The target was a bacterial carrier domain, a small helical protein. Carrier domains of this kind hold a biosynthetic intermediate on a flexible arm as it passes between enzymes.

Target sequence: MSGAVDFEDVVFRAIDRVNELLPDSSALAKRADEPLAAVGSKLDSMGIVNLIVAVEEEVIRQCGAQISLADMRGNEANDPLETVGSLIDHLANTLHCT

The site had two characters. Its helices offered a greasy surface (M46, I48, V49, I52, V53, L69, A70) edged by the acids E56, E57 and D71. Beside it, the loop from M72 to L81 carried R73, D79 and exposed backbone. The binder was a 94-residue minibinder of three helices, rich in arginine and lysine. Helix 1 lay along most of the site, helix 3 covered the area around S45 and M46, and helix 2 sat mostly at the margin.

Starting binder sequence: QKKKKKKRRYRRFLLRVMVRMYRRFALRPVESEEELEEIYEAPFEEFEEELEKFKAEEEDIDEEEEKEIKKFFRNFLKNLMKLLRRERRKRRRQ

Structure prediction before any mutation:
């Protein structure tokens, strides 16, 4: 019960960090279907990089694991960077943190 | 299908290089304008080396695709240089 990492919280905190750099009209929503790298995304190249870095840092903070989202291979159905939900699912499926 | 898979692969290539450059340069202070000019060259040189490795592994990248990859990276580098100049000016005022 206690001590388990909540990867939704990991990603939502990273989104807060990215949104600090975005105008309110371009802020990312904390919803599973919010596009990140998929079509319709509000992020440009710098925004995507900021998000990746923020997530990686938050994983270190909450989990102690060092990961590289840019080097991770998703399978054909599970590109981890398409949406907020796919990213959360990817982290939860690949990381075992206590 | 094949085009989507290839587009996903070169997107990953771009992200890997861009995240590396961001961590190396955006999170560290730049002390001089001369250093800024060198920082522009080093990321571009590394990008071109990585692009040649990627092209060797991915045989069907055409000229249009390579052009889009380079354009995307140049835009990222321009924004990175803008960030580094802003950070240098901020430190100089202090």
């Amino acid at each position: 019960m206690s001590g388990a990492v909540d990867f939704e919280d990991v990603v939502f905190r990273a989104i807060d960090r990215v949104n600090e750099l975005l105008p309110d009209s371009s802020a990312l929503a904390k919803r599973a279907d919010e596009p990140l790298a998929a079509v319709g995304s509000k992020l440009d190249s710098m925004g995507i990089v900021n998000l990746i870095v923020a997530v990686e840092e938050e994983v270190i903070r909450q989990c102690g694991a060092q990961i590289s989202l840019a080097d991770m291979r998703g399978n054909e159905a599970n590109d981890p960077l398409e949406t907020v939900g796919s990213l959360i699912d990817h982290l939860a499926n690949t990381l075992h943190c206590t | 299908q094949k085009k989507k898979k290839k587009k996903r692969r070169y997107r990953r290539f771009l992200l890997r290089v861009m995240v590396r450059m961001y961590r190396r340069f955006a999170l560290r202070p730049v002390e001089s304008e001369e250093e800024l000019e060198e920082i522009y060259e080093a990321p571009f040189e590394e990008f071109e080396e990585e692009l040649e490795k990627f092209k060797a592994e991915e045989e069907d990248i055409d000229e249009e695709e390579e052009k889009e990859i380079k354009k995307f990276f140049r835009n990222f580098l321009k924004n990175l240089m803008k960030l580094l100049r802003r950070e240098r000016r901020k430190r100089r005022r202090q």

None of these proteins was made or tested: the structures, contacts and binding effects described here are all computed. Each design was compared with the incumbent, the best design so far, and replaced it only if it was predicted to bind better.

The first design carried one mutation, N75G, in helix 3. It was predicted to be neutral, and the incumbent stayed. N75 had only grazed the target's S45, and G75 made no lasting contact, so there was probably little to lose.

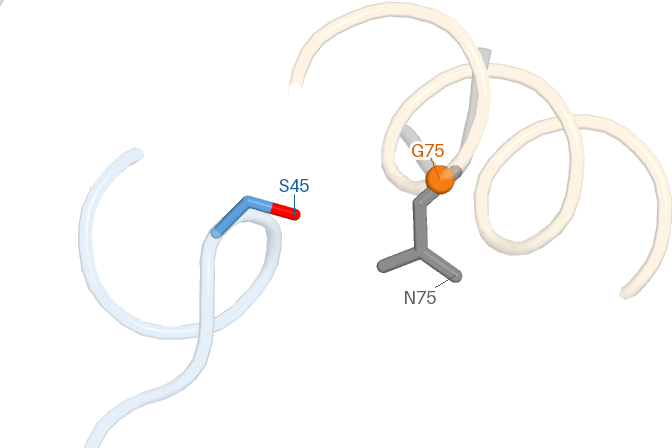
N75G in close-up, with the old side chain in gray, the new one in orange and the target's S45 in blue. Only one of the repeated predictions is pictured each time, with dashes for its possible hydrogen bonds; the text follows the consensus of the predictions, so the two can differ.

The next design paired Q1S, at the binder's loose N-terminus, with R12Y in helix 1. It scored above the incumbent and replaced it. Residue 1 touched nothing before or after. R12 had rested only on the target's R73, a neighbor of like charge, whereas Y12 lay against M72, R73, G74, D79 and L81 and hydrogen-bonded to D79 and to the backbone of L81. An aromatic ring with a polar hydroxyl probably suits this mixed loop better, though the two mutations were not separated.

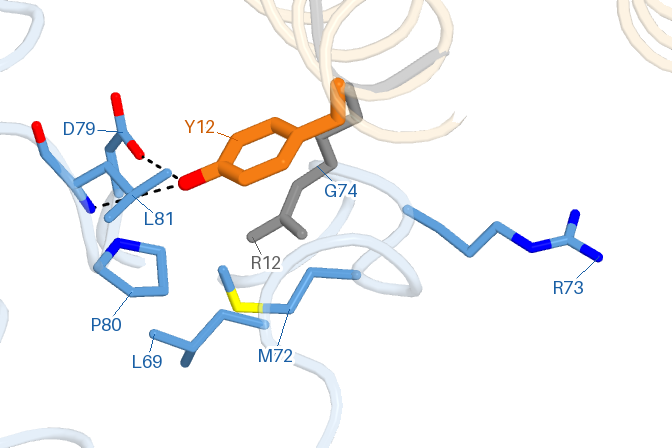
R12Y beside target residues L69, M72, R73, G74, D79, P80 and L81.

R8V, near the start of helix 1, was then tried alone. The calculation disfavored it, and the incumbent was kept. R8 had hydrogen-bonded to the backbone of the target's G74 and E76 and packed on G74 and D79. V8 still touched G74 and N75 but could form no side-chain hydrogen bonds, and that loss is the likely reason.

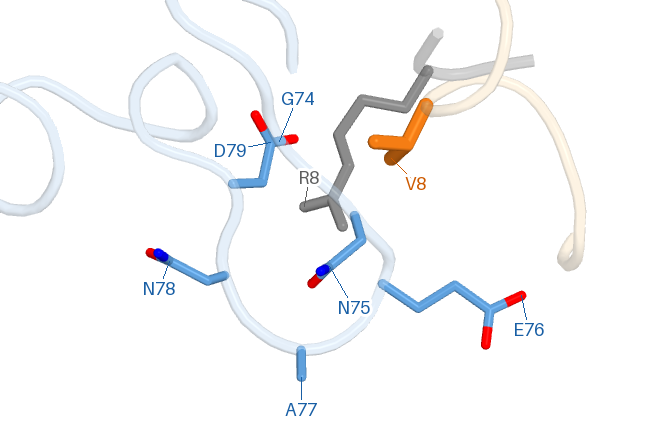
R8V at the target loop formed by G74, N75, E76, A77, N78 and D79.

Another design combined R23Y, in helix 1, with L83Q, in helix 3. The predicted effect was neutral, so neither was carried forward. R23 had packed on the target's V53 and paired with E56 in a salt bridge; Y23 kept the packing and hydrogen-bonded to E56 instead. L83 had packed on M46, which Q83 only brushed. Tyrosine may have stood in adequately for arginine, but the pairing leaves that uncertain.

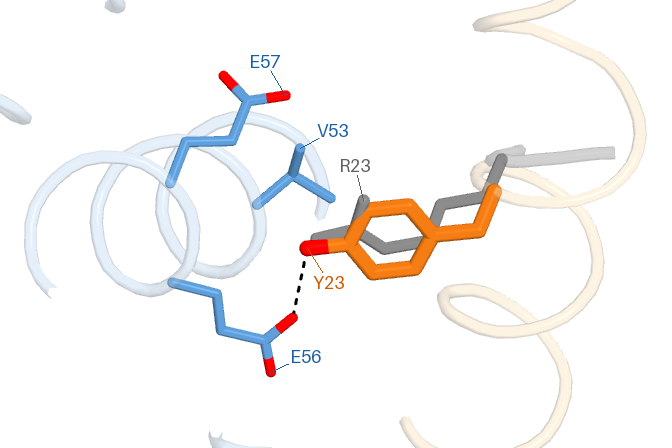
R23Y next to target residues V53, E56 and E57.

Three mutations came next: V19I and R23F in helix 1, and E57D in helix 2. Together they were predicted to be deleterious, and the incumbent stayed. I19 kept V19's contacts with the target's V49, I52 and A70. F23 still packed on V53 but had no charge to offer E56, and the shorter D57 lost a salt bridge with R73. The two lost ion pairs may account for the result, though their shares cannot be told apart.

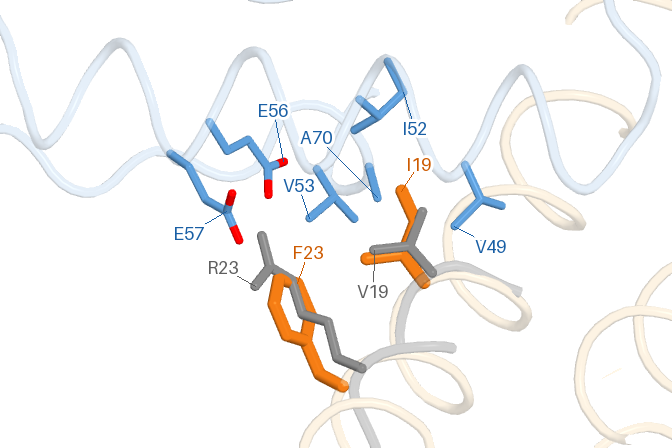
V19I and R23F against target residues V49, I52, V53, E56, E57 and A70.

N79G, in helix 3, was tested by itself. The calculation favored it, and it became part of the incumbent. N79 had packed on the target's M46, while G79 hardly met it. Removing a polar side chain from beside a greasy methionine may have helped. The backbone of F72 also gained a hydrogen bond to S45, and R16 gained one to the backbone of M72.

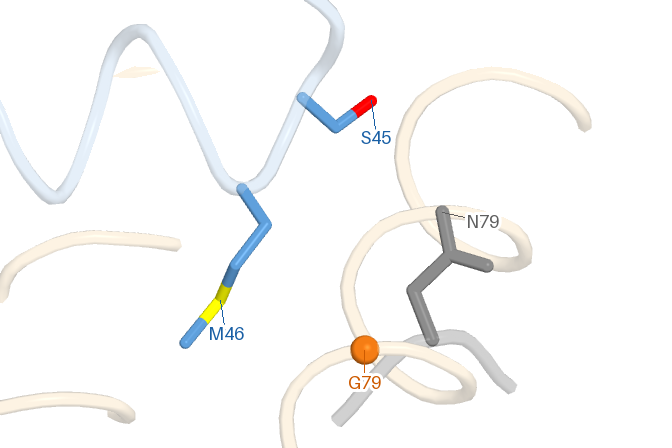
N79G near the target's S45 and M46.

The following design joined F25V in helix 1, E49R in helix 2 and L80F in helix 3. It scored below the incumbent and was dropped. Residues 25 and 49 were clear of the target throughout. F80 packed on M46 more fully than L80 had, and F76 gained contact with S45, so the contacts do not explain the poorer prediction.

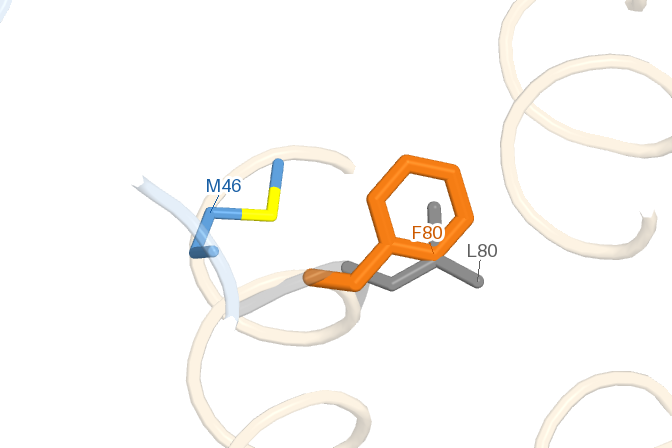
L80F facing the target's M46.

R9L and R23V, both in helix 1, were introduced together. The predicted effect was negative, and the incumbent held. L9 packed on the target's G74 and N75, which R9 had only skimmed. V23, however, lost both the packing on V53 and the salt bridge with E56. A short, uncharged side chain cannot answer that acid, which may have outweighed any gain at position 9.

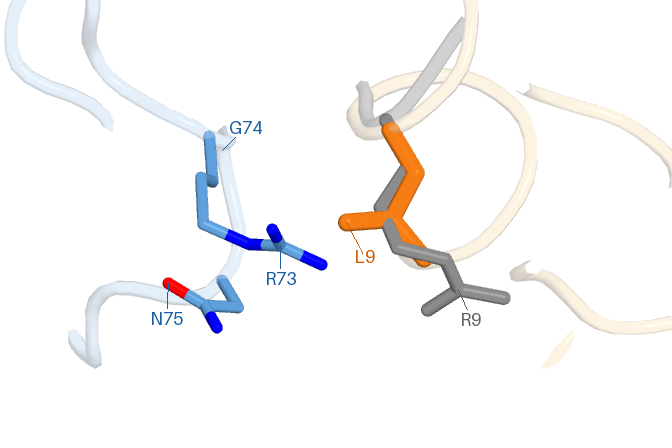
R9L by target residues R73, G74 and N75.

Next came K4E and R11F in helix 1, with N75G returning in helix 3. This design was predicted to be beneficial and became the incumbent. K4 and E4 both stayed clear of the target, and residue 75 merely grazed S45 before and after. R11 had scarcely met A37, but F11 packed on it, and E58 gained a salt bridge with R73. Greasy contact with an alanine is a plausible source of the gain, though the mutations were never tested apart in this setting.

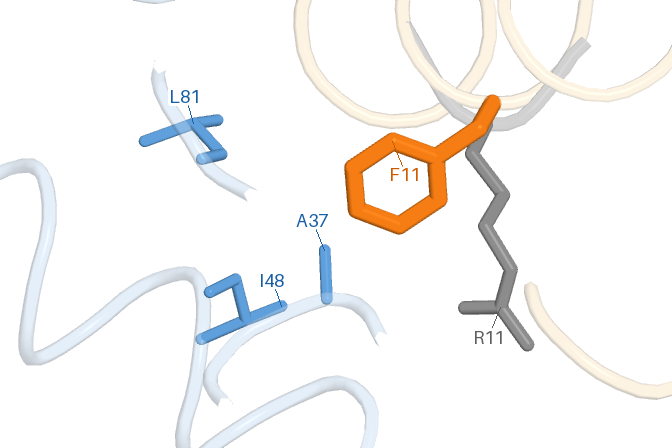
R11F near target residues A37, I48 and L81.

A design with R8G, V19E and Y22R, all in helix 1, followed. It was predicted to be strongly deleterious, and the incumbent was retained. G8 lost every contact R8 had made, including its hydrogen bond to the backbone of E76. E19 left V49 and I52 and sat near E56, an acid facing an acid. R22 gave up V53, though it kept M46 and V49 and hydrogen-bonded to N50. Placing charge on the greasy surface probably hurt, but the three effects cannot be divided.

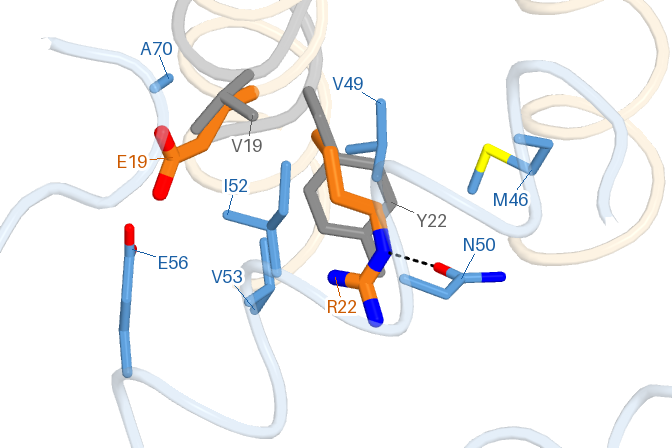
V19E and Y22R among target residues M46, V49, N50, I52, V53, E56 and A70.

E58K reversed a charge in helix 2. The predicted effect was neutral, so the incumbent was unchanged. E58 had formed a salt bridge with the target's R73; K58, carrying the same charge as R73, made no steady contact. The computed cost of losing this pair was evidently small, perhaps because it lay at the margin.

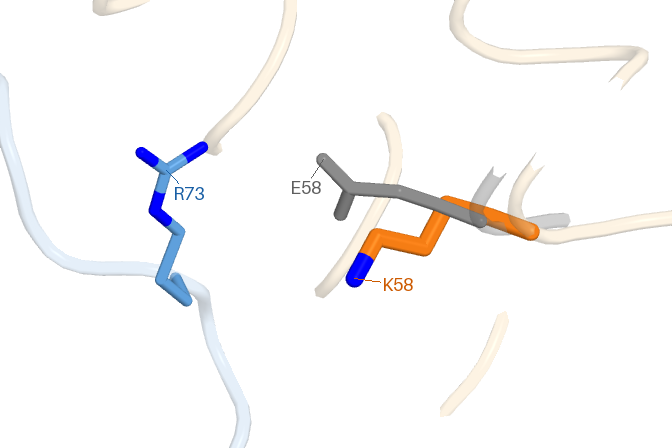
E58K beside the target's R73.

P43L, also in helix 2, was assessed alone. It scored above the incumbent and was carried forward. Neither P43 nor L43 touched the target, so the contacts cannot say why. An effect through the binder's own shape is possible, but nothing here shows it.

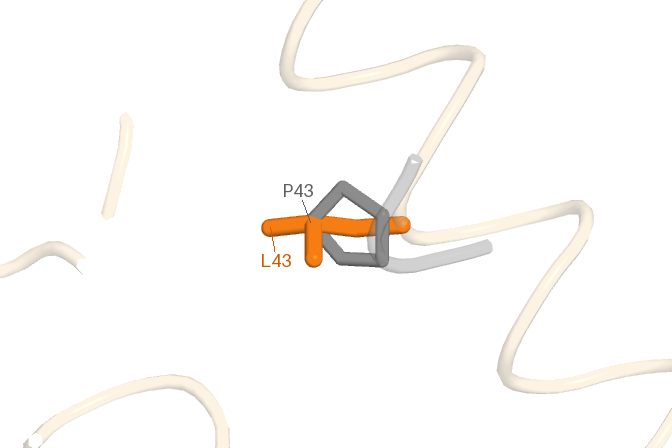
P43L, which had no target residue close by.

Its neighbor was changed next, by F44R. The calculation rated it level with the incumbent, which stayed. Neither side chain reached the target, so the contacts gave no reason to expect a shift.

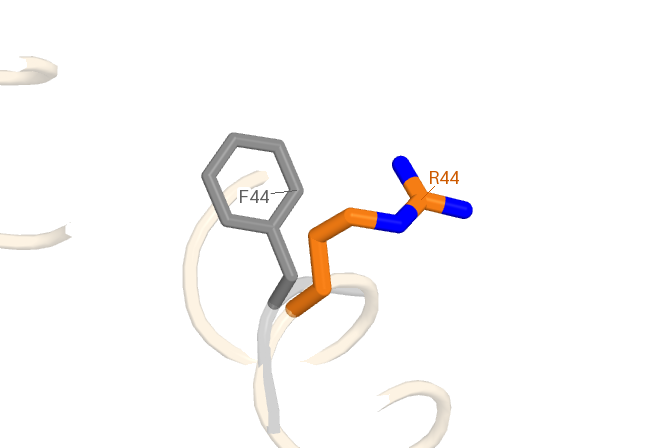
F44R, at a position away from the target.

L27P, in the loop after helix 1, was combined with L83M in helix 3. The pair was predicted to be neutral and was not kept. Residue 27 made no contact in either form. L83 and M83 both packed on the target's M46, a fair exchange of one greasy side chain for another.

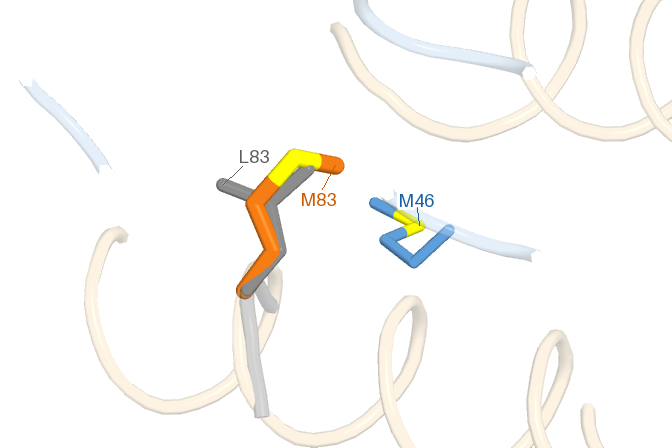
L83M against the target's M46.

K5E in helix 1 and R89E in helix 3 both turned a positive charge negative. The design ranked about equal to the incumbent, which was kept. Neither position touched the target in either form.

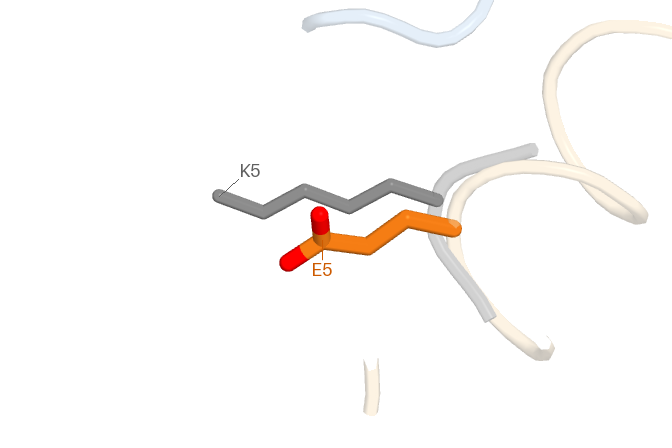
K5E, paired with R89E, with no target residue nearby.

K5E was then paired with R92Q, in helix 3. Again the prediction was neutral and nothing was carried forward. Both residues were still out of reach of the target, so little change would be expected.

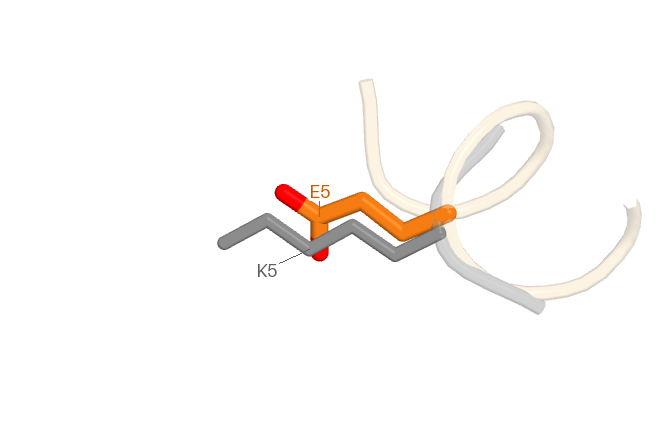
K5E, paired with R92Q, again with no target residue nearby.

Another design brought together R8K and M18S in helix 1 and L80F in helix 3. It was predicted to be deleterious, and the incumbent remained. K8 kept its packing on the target's G74 and D79 and formed a salt bridge with D79, but lost the hydrogen bond to the backbone of E76. S18, small and polar, barely met V49, whereas M18 had packed on both S45 and V49. F80 packed on M46. The loss of greasy contact at position 18 is one likely contributor among the three.

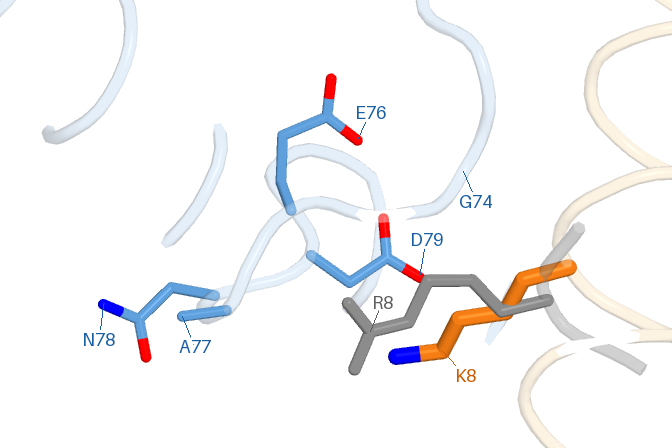
R8K near target residues G74, E76, A77, N78 and D79.

The best design overall was therefore the one completed by P43L. It carried Q1S, K4E, R11F, R12Y, P43L, N75G and N79G, and was predicted to bind far better than the starting design.

Final binder sequence: SKKEKKKRRYFYFLLRVMVRMYRRFALRPVESEEELEEIYEALFEEFEEELEKFKAEEEDIDEEEEKEIKKFFRGFLKGLMKLLRRERRKRRRQ

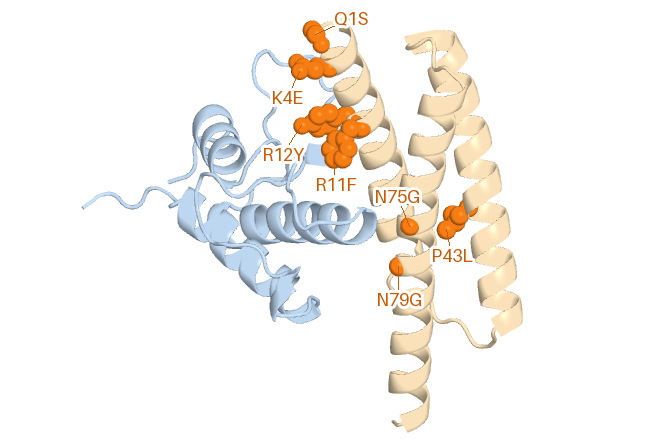
The whole final complex, with the target in pale blue, the binder in pale orange, and the side chains that differ from the start as orange spheres.

What the predictions favor for this target is a helix that is greasy along its middle and polar or charged where it meets the loop and the acids. In the final model, the binder's L15, M18, V19 and Y22 covered the target's I48, V49, I52, V53 and A70, with F72, F76 and L83 around S45 and M46. These positions call for hydrophobic or aromatic side chains. Designs that put E at 19 and R at 22, or S at 18, fared worse, though always alongside other mutations.

At the loop, position 8 favors arginine, which can reach backbone as well as D79: valine alone was worse, and lysine and glycine appeared only in designs that lost ground. Position 12 appears to suit tyrosine, and position 11 phenylalanine against A37, both with the doubt that comes from combined mutations. Position 23 wants a partner for E56. Arginine served, tyrosine was tolerated, and phenylalanine and valine both featured in poorer designs.

At position 79, glycine was favored over asparagine beside M46. The salt bridge from E58 to R73 looked dispensable. Extra contact was no guarantee either, since L80F gained packing on M46 in two designs that both scored lower. What to avoid, then, is acid near E56, small polar residues on the greasy surface, and the loss of arginine at position 8. The benefit of P43L, far from the target, is a reminder that contacts alone do not explain every prediction.